# Minibinder design against 1-phosphofructokinase

The starting design was a 67-residue minibinder built from helices and β-strands, and the model could not place it on its target with any certainty. That target was 1-phosphofructokinase from Bacillota, represented by a sequence that may cover only one domain. All structures and binding effects described here were computed, and none is an experimental result.

Target sequence: MIYSVTLNPSIDYVIELPELELGAVNRLTHAVKLPGGKGINVSRILQTLGLPTTAWGFLGGFTGTFIQDRLDAIDMPCDFTKTAGDTRINVKLKAASETELNASGPTIDAAEIAALQKQIRQT

Starting binder sequence: DRAFIIVFDDEDDKKFDAAFNELIGLLAPLKTNGNRDELEEELAKFFIKNGFPVFFKDDDDFRFISQ

Co-folded model of the target and the binder:
Amino acid sequence: MIYSVTLNPSIDYVIELPELELGAVNRLTHAVKLPGGKGINVSRILQTLGLPTTAWGFLGGFTGTFIQDRLDAIDMPCDFTKTAGDTRINVKLKAASETELNASGPTIDAAEIAALQKQIRQT
Amino acid sequence: DRAFIIVFDDEDDKKFDAAFNELIGLLAPLKTNGNRDELEEELAKFFIKNGFPVFFKDDDDFRFISQ
Repeated sequence: MIYSVTLNPSIDYVIELPELELGAVNRLTHAVKLPGGKGINVSRILQTLGLPTTAWGFLGGFTGTFIQDRLDAIDMPCDFTKTAGDTRINVKLKAASETELNASGPTIDAAEIAALQKQIRQT
Repeated sequence: DRAFIIVFDDEDDKKFDAAFNELIGLLAPLKTNGNRDELEEELAKFFIKNGFPVFFKDDDDFRFISQ
């Protein structure tokens, strides 16, 4: 069994407009929210290849629920540790050039870390 | 029956984007041969090379792969 552990997943908010005007109100031509996280993406590839996999890590708040719901919709095997802090949102701005605005993510407390460690030990 | 565990902290997105494309190329040929042990060995080498912690767990034993 191949397990991925994503310690700091994100919603990737991918937004587009022809040209960003700083200091003004801008209107997007396209916007989409996607599950983000390197380990999550690795497990999605493994699943597509028919290889047994499960995604682990931390998810919290309504943003974490969004990611969980999207993974459930594609039948991704997963068992995330729920956190009190909300899963971060990262912005990927596509205009004349591509800009990324990445958030720090929630603080993960000692009990939440211990829950993940226990899950790993017991598997 | 061993668990192969890969941990991602997501601190270096640019380094991972390049590595991720390499990973896709690595996995496509291995899908066709179906050798699970060869696949796990190549995954371990790839993630260790890219600075990600890799563990094998076999029942009660943990083995960290650092090379």

Each variant carried one binder mutation and was compared with the parent sequence, the best design up to that point. A mutation was carried forward only where stated.

## The binder's first strand and second helix

F8Y, in the binder's first strand, weakened predicted binding. Tyrosine kept the aromatic ring and added a polar hydroxyl. Neither parent nor variant had a reliable placement on the target, so the loss could not be traced to a contact.

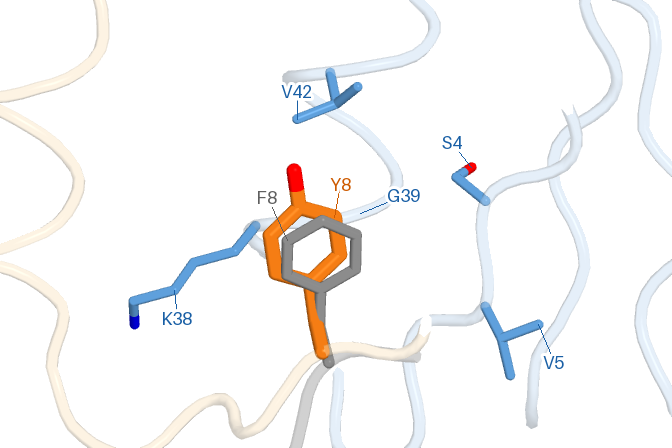
F8Y near target Ser4, Val5, Lys38, Gly39 and Val42, with the old side chain gray, the new one orange and target residues blue. In every panel, a dashed line is a polar contact in that particular model; the text goes by what most predictions agree on, which may be fewer bonds.

At the same position, F8E was predicted to be harmful. Glutamate replaced the ring with a negative charge, and the placement stayed uncertain. Together with the tyrosine result, this suggested that position 8 disfavored polar groups.

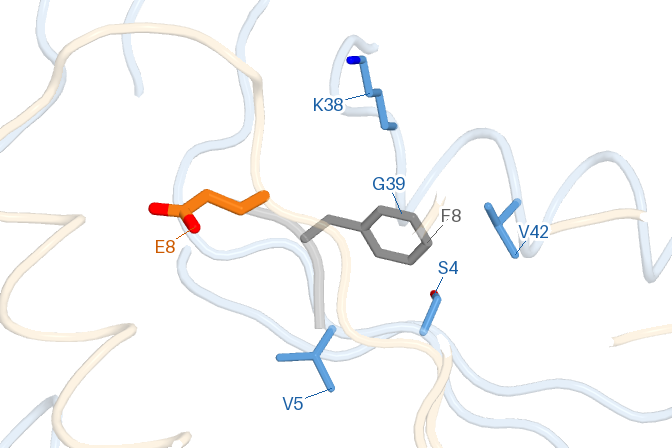
F8E with target Ser4, Val5, Lys38, Gly39 and Val42.

The modelled interface deteriorated with F47L, in the binder's second helix. Leucine is hydrophobic but smaller than phenylalanine and may have filled the space less well, although there were no dependable contacts to confirm this.

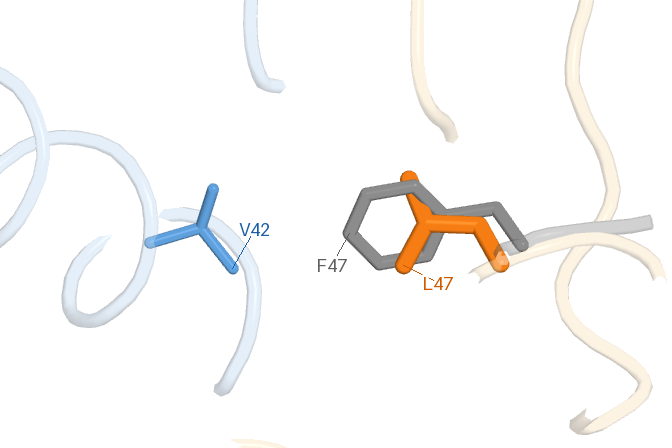
F47L beside target Val42.

A3G left predicted binding about the same. It removed a methyl group from the binder's first strand and made the backbone more flexible, without settling where the binder sat.

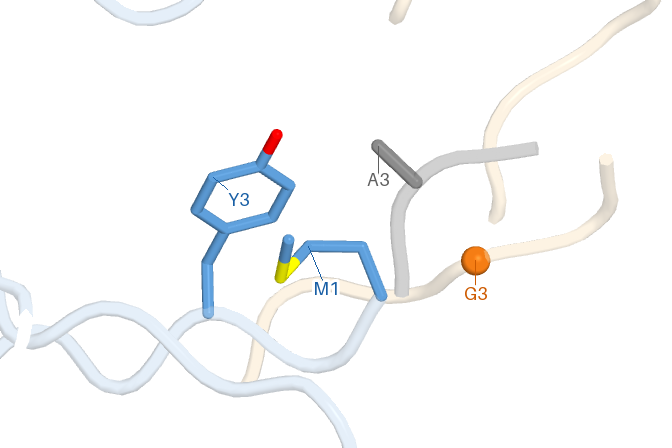
A3G with target Met1 and Tyr3.

## The binder's first helix and the loop before it

F16V, in the first helix, was predicted to be harmless. The parent's phenylalanine had no assignable partner, whereas the smaller valine lay against target Lys38. The long carbon chain of lysine can accommodate a nonpolar neighbor, but this contact brought no clear benefit.

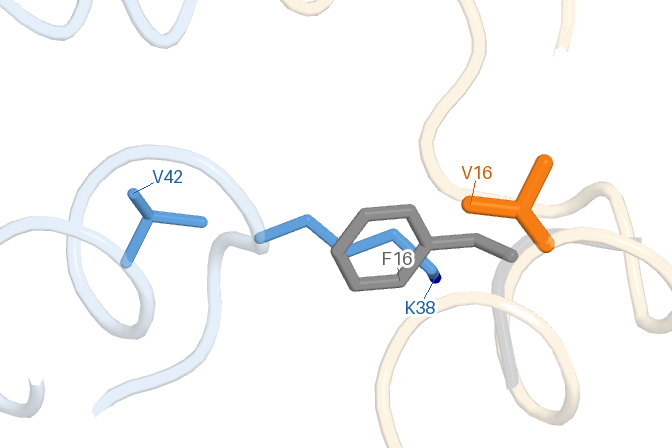
F16V with target Lys38 and Val42.

Predicted binding hardly changed with D9I. In place of a loop aspartate with no defined contacts, the isoleucine rested against target Leu7. This hydrophobic pairing was chemically reasonable, yet it was not enough to displace the parent sequence.

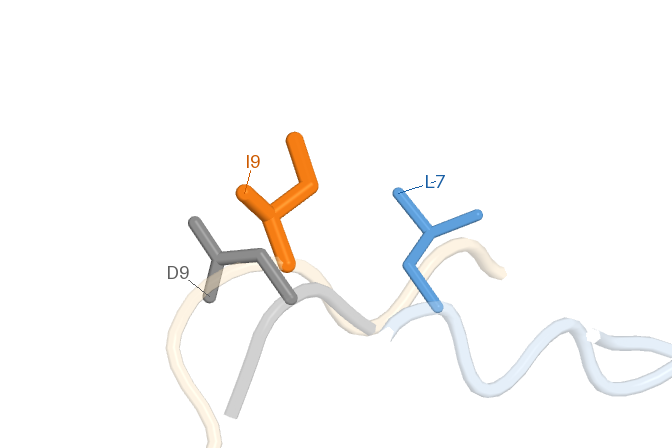
D9I beside target Leu7.

D9E was likewise neutral in the predictions. It kept the negative charge on a longer side chain, and the binder's position remained unresolved. At this stage, position 9 appeared to accept acidic and hydrophobic residues alike.

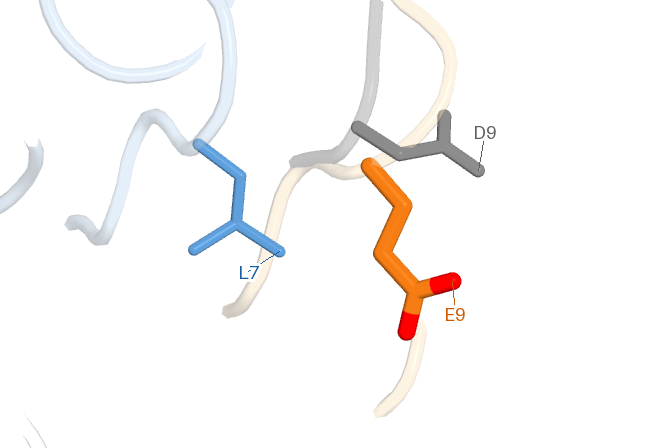
D9E beside target Leu7.

## Side chains on the helices and first strand

With R36Y, in the binder's second helix, predicted binding was weaker. A flexible, positively charged side chain gave way to a rigid aromatic one. Either difference could have mattered, and neither model was certain enough to show a cause.

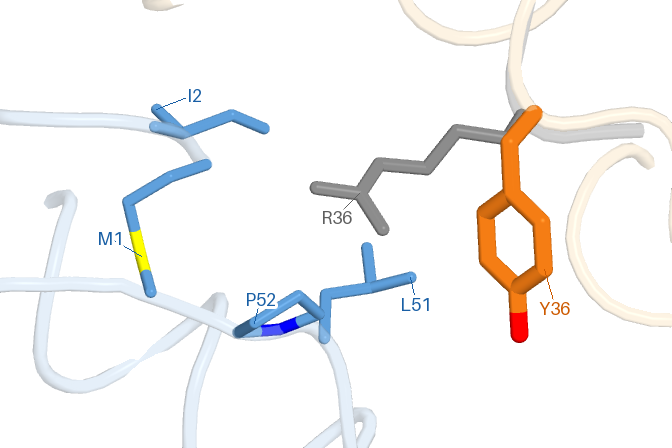
R36Y with target Met1, Ile2, Leu51 and Pro52.

F20R was predicted to be harmful. It put a charge on the binder's first helix where a hydrophobic ring had been. Burying a charge is costly, which offered a possible explanation, though no trustworthy contacts were available for either design.

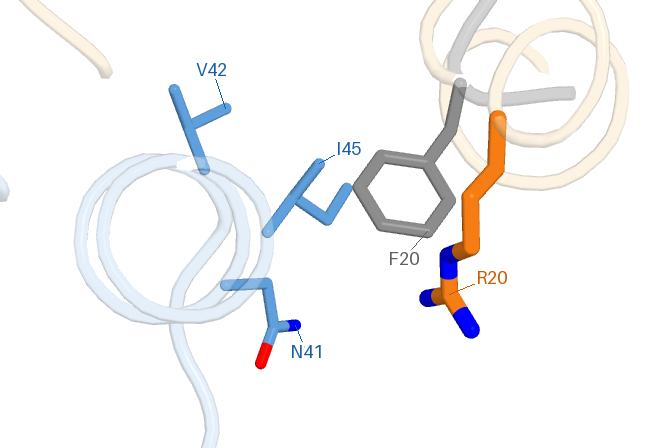
F20R with target Asn41, Val42 and Ile45.

One turn along that helix, I24V made little difference to predicted binding. The side chain lost one carbon but stayed branched and nonpolar, and the binder still lacked a defined position.

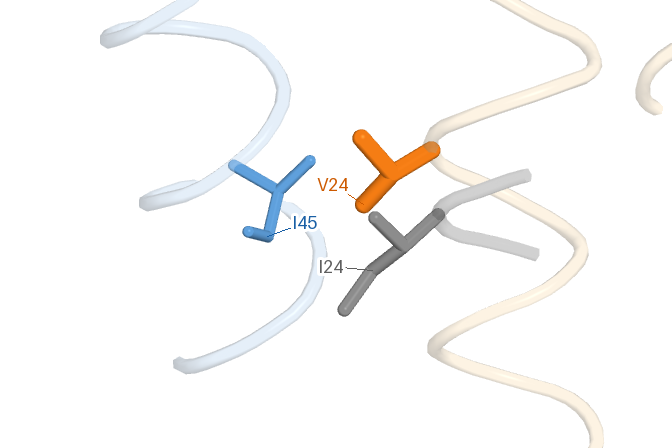
I24V beside target Ile45.

Back on the first strand, F8V was predicted to be harmless. The placement was again uncertain, but the comparison was informative: valine was tolerated where tyrosine and glutamate were not. Nonpolar character therefore seemed more important at position 8 than size or aromaticity.

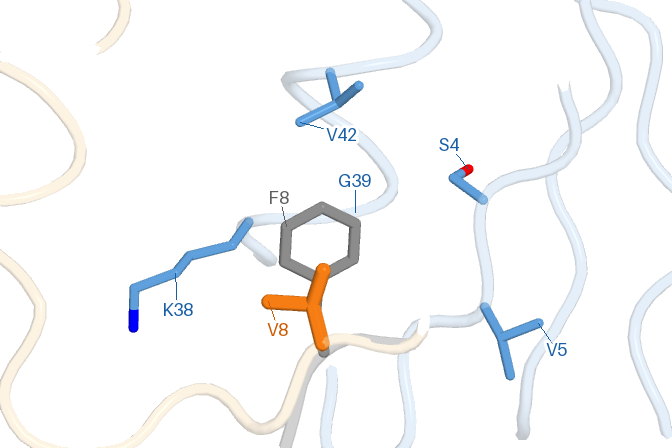
F8V with target Ser4, Val5, Lys38, Gly39 and Val42.

## The binder's C-terminal loop

The modelled interface improved greatly with I65L, and this variant became the parent sequence. The binder now had a defined position on the target, yet Leu65 itself made no persistent contact with it, so direct interactions did not explain the gain. Leucine differs from isoleucine only in where it branches, and the change may have acted through the binder's own packing.

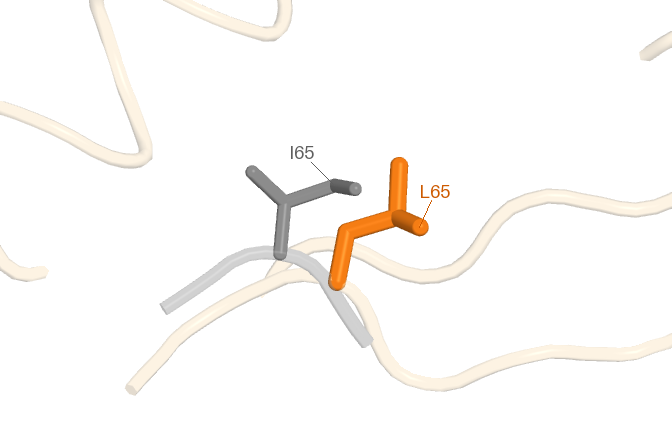
I65L, with no target residue close enough to be drawn.

## The target's N-terminal strand and nearby loops

F4M made predicted binding much weaker. Like the phenylalanine it replaced in the binder's first strand, methionine formed backbone hydrogen bonds with target Met1 and Tyr3 and touched target Ile2.

The differences lay elsewhere. Binder Glu40 lost its hydrogen bond to the backbone of target Met1 and its packing against Met1 and Ile2. Binder Lys31 gained a hydrogen bond to the backbone of target Leu49, and binder Lys57 came against target Arg121, but these did not compensate. The ring may have helped hold the second helix against the target's N-terminus.

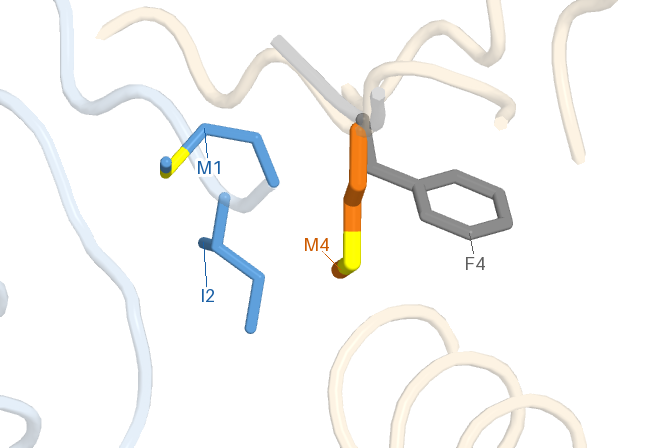
F4M with target Met1 and Ile2.

F4Y was predicted to be harmless. Tyrosine preserved both the backbone pairing with target Met1 and Tyr3 and the contact with Ile2. Since methionine had kept these too, the aromatic ring was the likely feature separating the two outcomes.

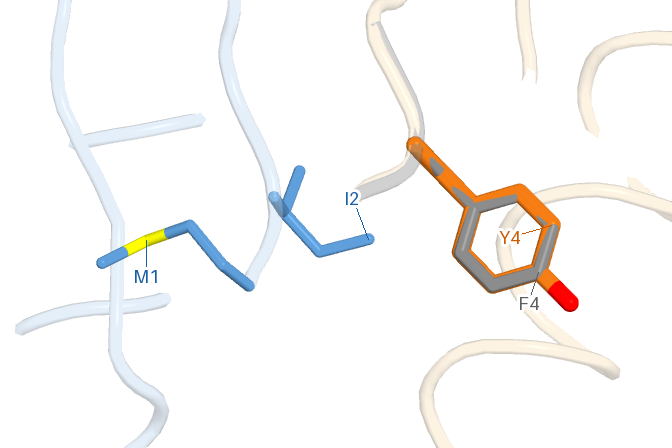
F4Y with target Met1 and Ile2.

The modelled interface held steady with D10A. In the parent, this loop aspartate touched and hydrogen-bonded to target Asn8 and formed a salt bridge with target Arg88. Alanine retained only the touch on Asn8. Meanwhile, binder Asp13 came against target Lys38 and binder Asp17 formed a salt bridge with it, which may have offset the loss.

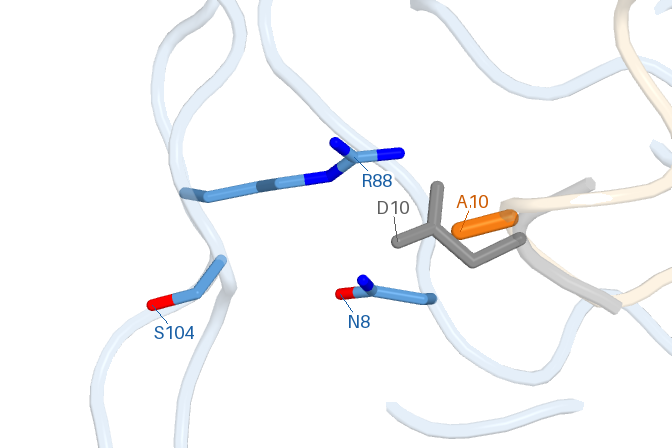
D10A with target Asn8, Arg88 and Ser104.

K57M, in the binder's second strand, had no clear effect on predicted binding. Lysine had hydrogen-bonded to the backbone of target Arg121 and Thr123 while lying against Thr123. Methionine, similarly long but uncharged, kept only the packing. Those hydrogen bonds seemed to contribute little, perhaps because water could replace them.

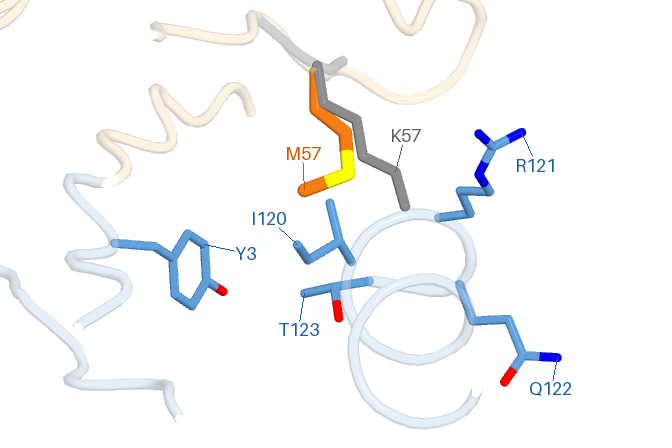
K57M with target Tyr3, Ile120, Arg121, Gln122 and Thr123.

## The helical face of the interface

Predicted binding was much stronger with A28G, which joined I65L in the parent sequence. Neither alanine nor glycine at this position in the first helix made lasting contact with the target. However, binder Phe20 now met target Asn41, and binder Leu27 met target Ile45. On the strand, binder Phe4 lost its contact with target Ile2, and binder Phe8 its contact with target Ser4.

Glycine permits backbone angles that alanine disfavors. Placed just before binder Pro29, it may have let the binder's helix settle more closely against the target's.

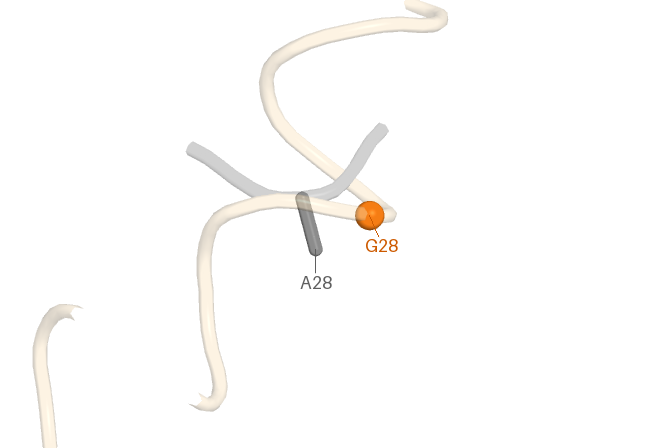
A28G, with no target residue near enough to be shown.

R36K was predicted to be harmless. Lysine lay against target Pro52 just as arginine had. Both are long, flexible and positively charged, which might explain why this exchange was tolerated and tyrosine was not, although tyrosine had been tried in an earlier parent.

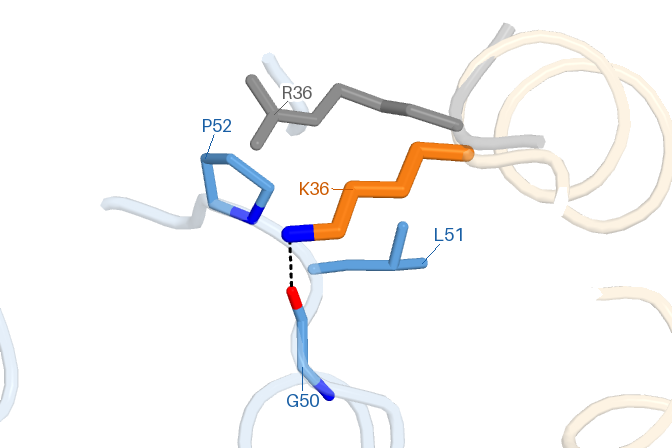
R36K with target Gly50, Leu51 and Pro52.

With L23A, the modelled interface deteriorated. Leucine in the binder's first helix had packed against target Ile45, and alanine no longer reached the target. Farther away, binder Asp9 lost its backbone hydrogen bond to target Lys38, and binder Asp10 lost its hydrogen bond and packing with target Asn8.

New contacts did not make up the difference: binder Phe8 touched target Ser4, binder Ile24 touched target Leu49, and binder Lys14 formed a salt bridge with target Glu100. Removing the leucine's hydrophobic bulk probably allowed the binder to shift.

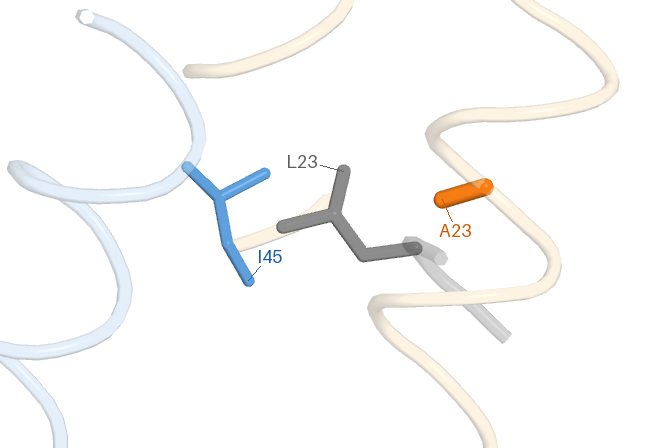
L23A beside target Ile45.

## The complete complex

The best design combined I65L and A28G. Its predicted binding was much stronger than that of the starting design, and its interface was modelled with confidence, although neither mutated residue steadily touched the target.

Final binder sequence: DRAFIIVFDDEDDKKFDAAFNELIGLLGPLKTNGNRDELEEELAKFFIKNGFPVFFKDDDDFRFLSQ

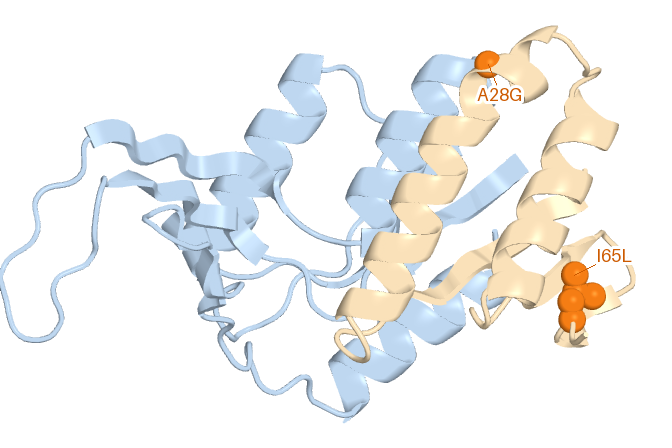
The final complex, with the target pale blue, the binder pale orange and the side chains that differ from the start as orange spheres.

## What the target wants from a binder

The predictions favored a binder that paired with the target's N-terminal strand. Binder Arg2, Phe4, Ile6 and Phe8 formed backbone hydrogen bonds along target Met1, Tyr3, Val5 and Leu7. Between them, nonpolar Ala3, Ile5 and Val7 covered target Tyr3, Trp56, Val5 and Leu7. Position 4 favored an aromatic ring over methionine. Position 8, facing target Lys38, Gly39 and Val42, favored a nonpolar side chain over tyrosine or glutamate, though that comparison came from uncertainly placed designs.

The target's adjacent helix was matched by a broad hydrophobic surface. Binder Phe16, Phe20, Leu23, Leu27, Leu30, Leu43 and Phe47 together covered target Val42, Ile45, Leu46 and Leu49. The predictions argued against shrinking Leu23 and, from the uncertain early models, against shrinking Phe47 or placing arginine at position 20.

Polar contacts lined the edges. Binder Asp13 formed a salt bridge with target Lys38, and binder Glu40 hydrogen-bonded to the backbone of target Met1. The polar interactions of binder Asp10 and Lys57 appeared dispensable, while position 36, against target Pro52, accepted arginine or lysine but disfavored tyrosine. Finally, the predictions favored glycine at binder position 28 and leucine at 65, both of which seemed to act by shaping how the binder presented its strand and helices.